How does a binder grip a surface where aromatic rings, aliphatic helix faces and carboxylates lie side by side? Burying the first two releases ordered water, while burying the third is costly unless a polar partner takes the water's place. Such a site is found on the Activator of Hsp90 ATPase homologue 1/2-like C-terminal domain-containing protein from Actinomycetes, approached here with a nanobody. All structures and binding effects below come from a computer model, not from measurement.

Target: MHVSAETVVPAPPGRVWELVTTPEGFARWYAFGGATIDLRPGGTMALRWDEHGVSAARVVDVQEGRLWSFRWEPGPGALVEISLLPAADGTDVRIVESGDLEDPGLSEMAWQSALGLLRDLALRED

Starting nanobody: EVQLVESGGGVVQPGGSLRLSCVASRIKYGLLLMAWYRQTPGNQRDWLATIMLFAPISYADSVKGRFTVSRDNAKNTVYLQMNSLRPEDTALYYCRDKVSDYWGQGTLVTVSS

Backbone model:
């Protein structure tokens, strides 16, 4: 089972990569309470939703500038893959979450909402 | 731009229950990160609970087990079910969209015999 969300972010791939891989970037569109990310296979992650809630994850794959993935903890956790592809008017960002999803429709809605914020955040920075 | 309207407050006896609603309009990204707060005169707003679109609900220790947050995404509404109410729960209750940092105007809950 999997869900996917996709949008074109009006920024160069390098800038989008920074937004989707760094703690500072993630905090602006998804991990609103802050993040820690050891961006290497097997690296640990903590994603904070606000000052009270946190979710743990672990990095699985990193293909610099193109794709990275992480798995929610504790296991078995869903796998999240974030991939970038250059587009005429920016960068195509695709997020796929796969595994045993408790509520696939909610997961898809959540990723679509977060990607909308990411797109608008990039527009304001131009 | 975002507007949040709380409702459902009123006067209730100790041990009673109330269900508060927070209806969001013009909310662009959905109910990603919503929270409930309360305030008594002369004090700071106290956090009660946070509800996220994709993460577990968090509660303040003072209300855990008595208050429950839920949502209806189709109606852009967040709810606060308050049970076993005590006089110290008397306050103005607010919802907040933490993504846009907008607050509602609040709804008054009075718990007295």
């Amino acid at each position: 089972m999997h869900v996917s969300a996709e949008t074109v972010v009006p920024a160069p791939p390098g800038r989008v990569w920074e937004l989707v891989t760094t703690p500072e970037g993630f905090a602006r569109w998804y991990a609103f309470g802050g993040a820690t990310i050891d961006l290497r296979p097997g690296g640990t992650m903590a994603l904070r939703w606000d000052e009270h809630g946190v979710s743990a994850a672990r990095v699985v794959d990193v293909q610099e500038g193109r794709l990275w993935s992480f798995r929610w903890e504790p296991g078995p956790g869903a796998l999240v893959e974030i991939s970038l592809l250059p587009a005429a008017d920016g960068t195509d960002v695709r997020i796929v979450e796969s595994g045993d999803l408790e509520d696939p429709g909610l997961s898809e809605m959540a990723w679509q909402s977060a990607l909308g914020l990411l797109r608008d955040l990039a527009l304001r920075e131009d | 731009e975002v507007q949040l309207v709380e409702s459902g407050g009123g006067v209730v006896q100790p041990g009673g229950s109330l269900r508060l609603s927070c209806v969001a309009s013009r909310i662009k990204y959905g109910l990603l990160l919503m929270a409930w707060y309360r305030q008594t005169p002369g004090n700071q707003r106290d956090w009660l609970a946070t509800i996220m679109l994709f993460a577990p609900i968090s509660y303040a220790d003072s209300v855990k087990g008595r208050f429950t947050v839920s949502r209806d995404n189709a109606k852009n509404t967040v709810y606060l079910q308050m049970n076993s109410l005590r006089p110290e729960d008397t306050a103005l209750y607010y919802c907040r969209d933490k993504v846009s940092d907008y607050w509602g105007q609040g709804t008054l809950v009075t718990v007295s015999s």

Numbering runs sequentially along each chain, not by an antibody scheme, and mutations are always in the binder. At the start, the binder's CDR1 residues K28 and Y29 meet the target helix bearing S113 and D120. Binder L32, L33 and much of CDR2 lie against an aromatic patch formed by target Y30, F32 and W49. Binder T50 hydrogen-bonds to target D50, and K98 in CDR3 forms salt bridges with target D50 and E51. Each candidate is made from, and compared with, the best design so far, the incumbent.

With S58G, computed binding goes down. The CDR2 serine only grazes target G53, and glycine keeps no steady contact. So small a loss explains little, though glycine may also loosen the backbone.

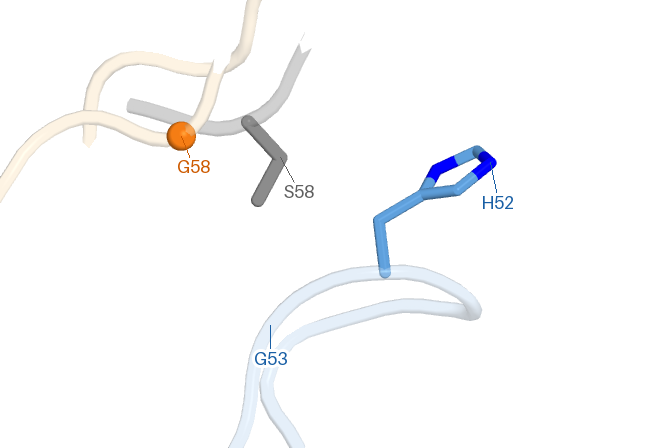
S58G near target H52 and G53, with the old side chain gray, the new one orange and target residues blue. Each close-up shows one of several predicted models, with close polar atoms joined by dashes; the discussion ignores those that don't recur across predictions.

K28D+T50R+L53I scores below the incumbent, and the model cannot place it reliably. Aspartate brings a like charge to the position that paired with target D120, arginine replaces the small hydrogen-bonding partner of target D50, and isoleucine reshapes the side chain against target M109 and A110. Any of these could be responsible.

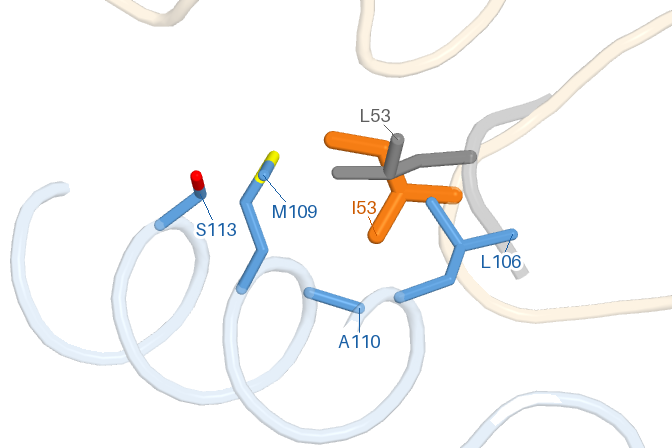
L53I beside target L106, M109, A110 and S113.

K28P+L33F is computed to be unfavorable, again without a dependable binding geometry. Proline cannot form the salt bridge to target D120, and phenylalanine may crowd target F32 and W49, where leucine fitted. The starting design remains the incumbent.

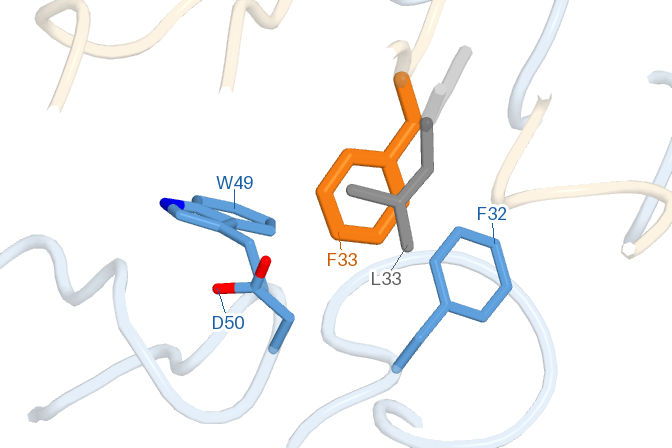
L33F beside target F32, W49 and D50.

For L53G+A55G+I57K, the predicted effect is positive. Within CDR2, position 53 gives up its hold on target M109 and A110 and now just brushes L106 and A110. Position 55 leaves target W49, and neither residue at 57 has a steady partner. The gains appear elsewhere: binder L32 reaches target A114, binder M52 reaches target Y30, and framework R71 meets target L106. Removing bulk perhaps lets the loop settle differently, although no single mutation can be credited. All three are carried forward.

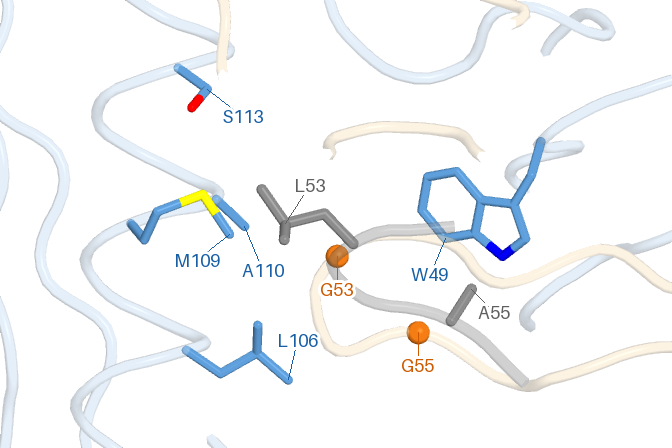
L53G and A55G with target W49, L106, M109 and A110.

L31T+P56S sends computed binding down. Position 31 in CDR1 has no steady contact in either form. In CDR2, proline rested against target W49, whereas serine only skims W49 and S55, and binder M52 loses target Y30. The proline ring may supply both nonpolar surface and loop rigidity.

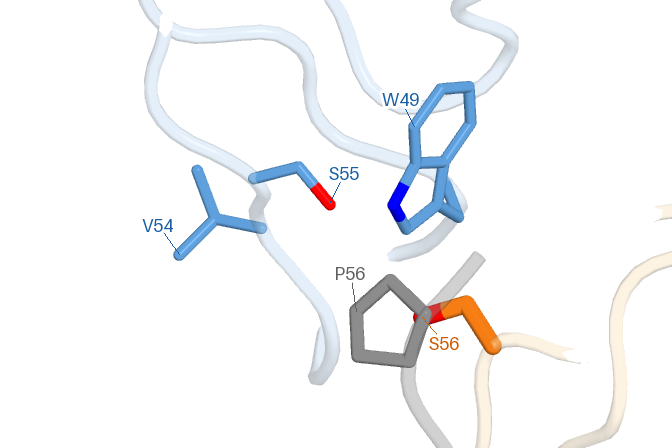
P56S near target W49, V54 and S55.

M52S is computed to be favorable and becomes the incumbent. Methionine touched target Y30 and W49, while serine retains only W49. The contacts do not explain the gain, but a short side chain may fit more easily here and has less motion to lose on binding.

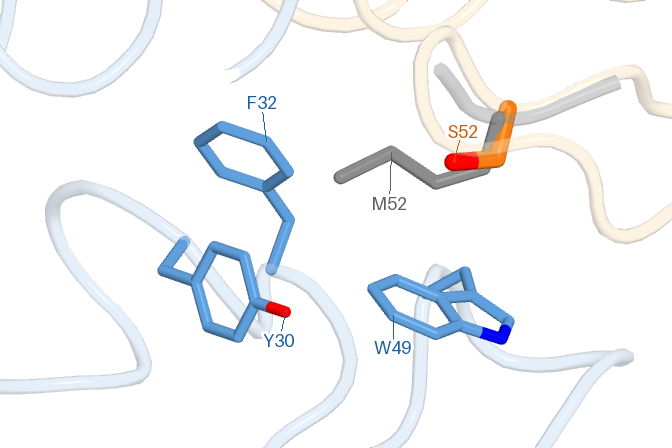
M52S beside target Y30, F32 and W49.

The predicted effect of F54V is negative. This CDR2 phenylalanine spans target Y30, W49, A110 and W111, and valine keeps only Y30. Binder K98 also loses its close fit against target D50. The branched side chain apparently covers too little of this hydrophobic patch.

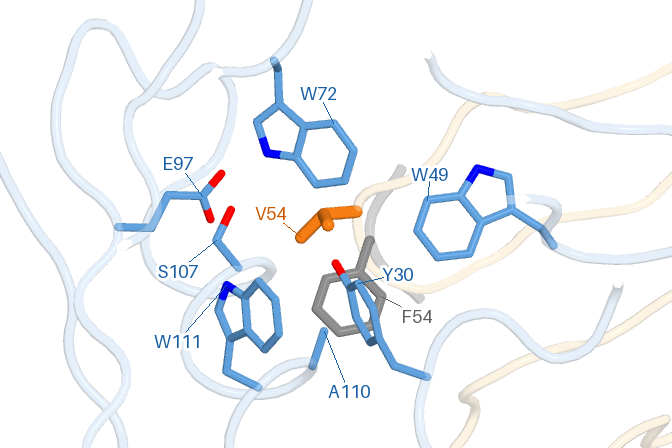
F54V among target Y30, W49, A110 and W111.

Y29R+L33E scores far below the incumbent, with no trustworthy placement on the target. Tyrosine lay along target G116, L117 and D120, hydrogen-bonding to D120 and, through the backbone, to S113. Arginine could in principle pair with the acid but lacks the ring. Glutamate meanwhile puts a charge where leucine met target F32 and W49, a plausible desolvation penalty.

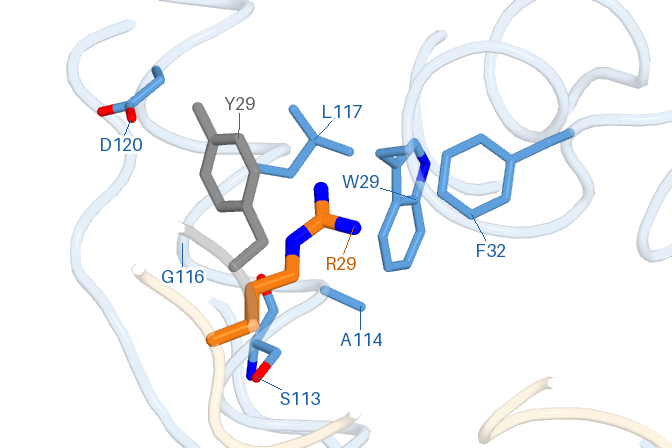
Y29R, laid onto the earlier design's pose, near target S113, G116, L117 and D120.

With F54P, computed binding goes up, and the mutation is kept. Proline gives up target W111 but, unlike valine, holds W49 and A110 as well as Y30. Binder L33 gains target D50 and binder S58 gains target H52, though binder K98 fits less closely against D50. A compact ring that sits against aromatics while restraining the loop seems to be worth more than sheer size.

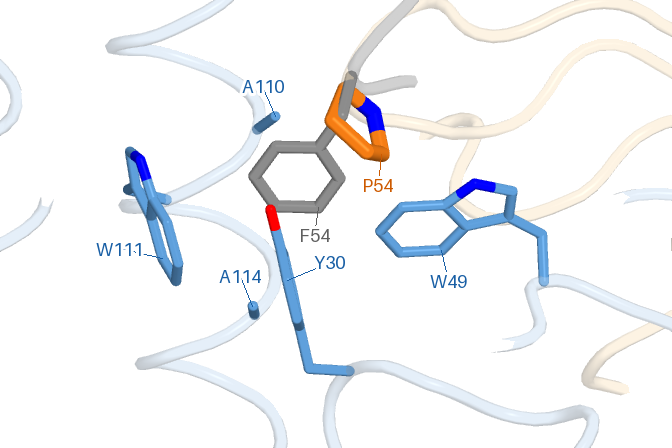
F54P among target Y30, W49, A110 and W111.

P54L is computed to be strongly unfavorable. Leucine still reaches target Y30 and A110, but misses W49 and removes the backbone restraint. Both losing residues at this position, valine and leucine, lack the W49 contact that phenylalanine and proline make, which suggests that hydrophobicity alone is not enough.

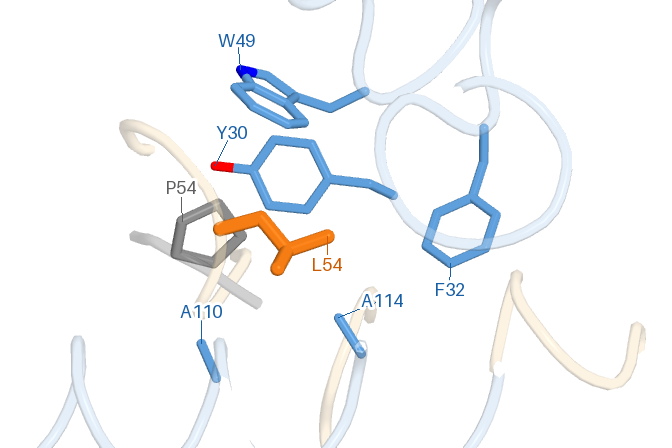
P54L near target Y30, W49 and A110.

For L33D+G53L+S100T, the predicted effect is strongly negative, and the model finds no reliable complex. Aspartate replaces a leucine that touched target F32, W49 and D50, so it risks both burial and charge repulsion. Leucine returns bulk to position 53, while S100 in CDR3 had no steady contact to lose. Their shares cannot be separated.

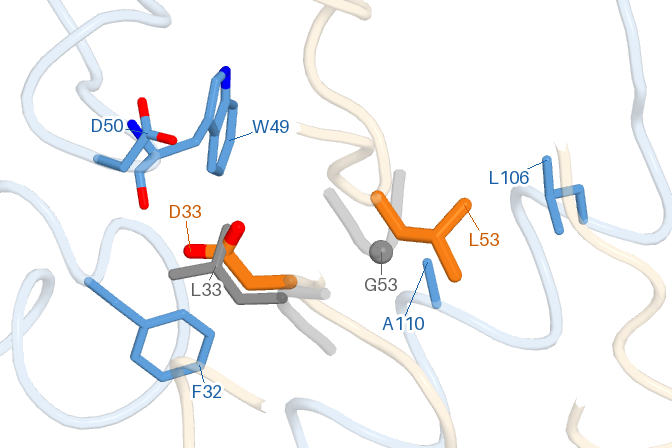
L33D and G53L with target F32, W49, D50, L106 and A110.

S58P scores below the incumbent. Proline preserves the contact with target H52, and binder R71 picks up target L106, but binder L33 loses target D50 and binder P54 loses target A110. Proline has no hydroxyl or backbone NH to offer, and its constraint may displace the neighboring residues.

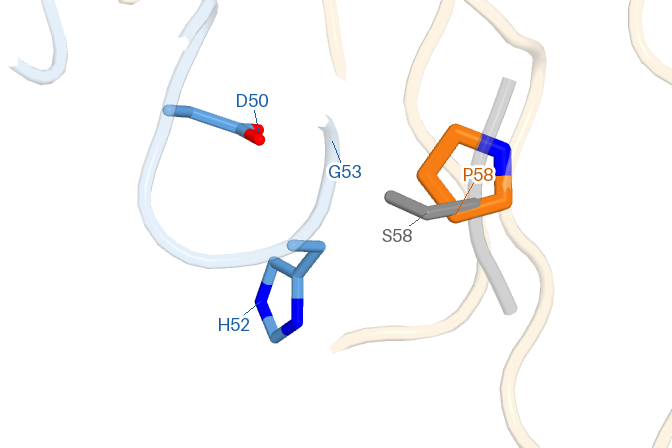
S58P near target D50, H52 and G53.

On T50L, computed binding goes down sharply, and the binder's placement becomes uncertain. The CDR2 threonine both touches and hydrogen-bonds to target D50. Leucine is larger and has no hydroxyl, so it would probably crowd the carboxylate without replacing the bond. As a lone mutation, this is direct evidence that the prediction depends on position 50.

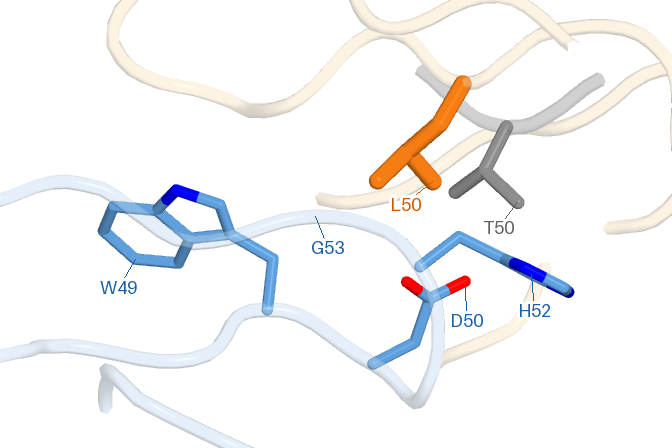
T50L beside target W49, D50 and H52.

T50P+S52N scores far below the incumbent, also with no dependable geometry. Proline removes the same hydroxyl and may distort the strand, while asparagine enlarges the residue against target W49. The result agrees with a need for threonine at 50 but says little about asparagine alone.

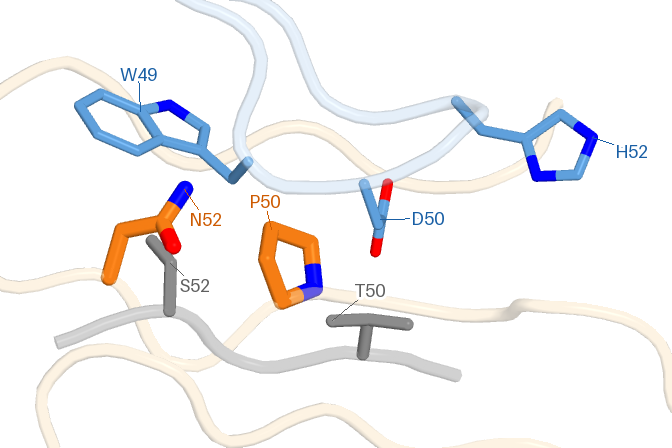
T50P and S52N beside target W49, D50 and H52.

Y29K+G53W+P56I is computed to be very unfavorable. Lysine keeps the backbone hydrogen bond to target S113 and the contact with L117, and forms a salt bridge with D120. However, it drops target G116, and binder K28 loses its own bridge to D120. Tryptophan contacts target Y30, F32, W49 and A110 and hydrogen-bonds to the Y30 backbone, while binder P54 loses target Y30 and A110. Isoleucine at 56 stays against target W49. The new interactions seem to displace existing ones instead of adding to them.

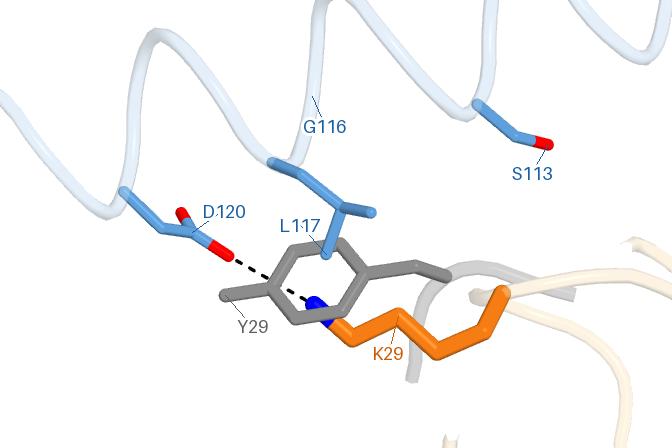
Y29K with target S113, G116, L117 and D120.

L33I+S58Y scores above the incumbent and replaces it. Isoleucine keeps target F32 and W49 but releases D50. Where serine touched target H52, tyrosine lies across target W49, G53 and V54, hydrogen-bonding to S55 and the V54 backbone. Binder Y29 adds contact with target S113 and a hydrogen bond to the G116 backbone. Binder L32 trades target S113 for Y30, and binder P54 loses target Y30 and A110. Tyrosine's combination of broad surface and polar bonding is an attractive explanation, but it is not tested apart from isoleucine.

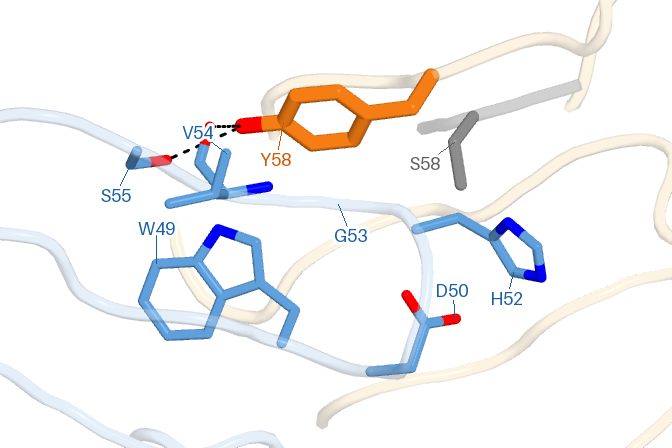
S58Y with target W49, H52, G53, V54 and S55.

With G30P+I33V+S52D, the predicted effect is strongly negative, and the binder shifts on the target. In CDR1, glycine only grazed target S113, whereas proline touches target M109 and makes a backbone hydrogen bond to S113, as binder Y29 loses its own. Valine keeps target W49 but not F32. Aspartate retains W49 and adds a hydrogen bond to it, yet brings negative charge close to an acidic loop. Binder L32 exchanges target Y30 for S113 and A114, and binder P54 loses target W49. The new bonds apparently do not repay the disturbed fit against the aromatics.

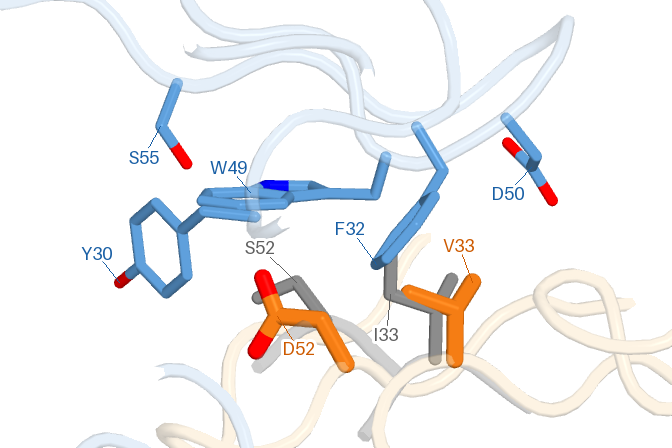
I33V and S52D with target Y30, F32, W49 and D50.

The best design overall is therefore the incumbent established by L33I+S58Y. It carries L33I+M52S+L53G+F54P+A55G+I57K+S58Y, scores far above the starting nanobody, and has a confidently predicted interface.

Final nanobody: EVQLVESGGGVVQPGGSLRLSCVASRIKYGLLIMAWYRQTPGNQRDWLATISGPGPKYYADSVKGRFTVSRDNAKNTVYLQMNSLRPEDTALYYCRDKVSDYWGQGTLVTVSS

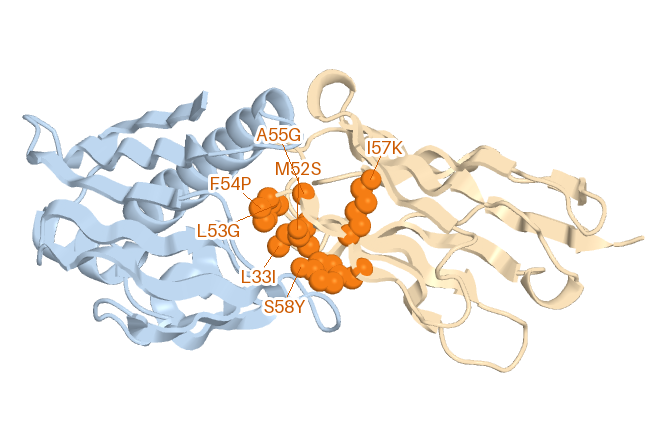
The final complex, with the target pale blue, the binder pale orange and side chains that differ from the start as orange spheres.

The predictions favor a close, uncharged fit around the target's aromatic patch. Target W49 gathers binder I33, S52, P54 and Y58, while target F32 is met by binder L32, I33 and, from CDR3, K98 and V99. Position 33 does best as leucine or isoleucine, 52 as a small neutral residue, 54 as proline, and 58 as a tyrosine that reaches target V54 and S55. The two glycines at 53 and 55 are favored as part of a group.

The target's acids call for polar partners: binder T50 for D50, binder R96 and K98 for E51, and binder K28 and Y29 for D120, with the tyrosine ring lying along the helix. The clearest changes to avoid are leucine at 50, valine or leucine at 54, and glycine or proline at 58. Evidence from combined mutations also argues, less firmly, against acids at 33 or 52, renewed bulk at 53, and replacing K28 or Y29.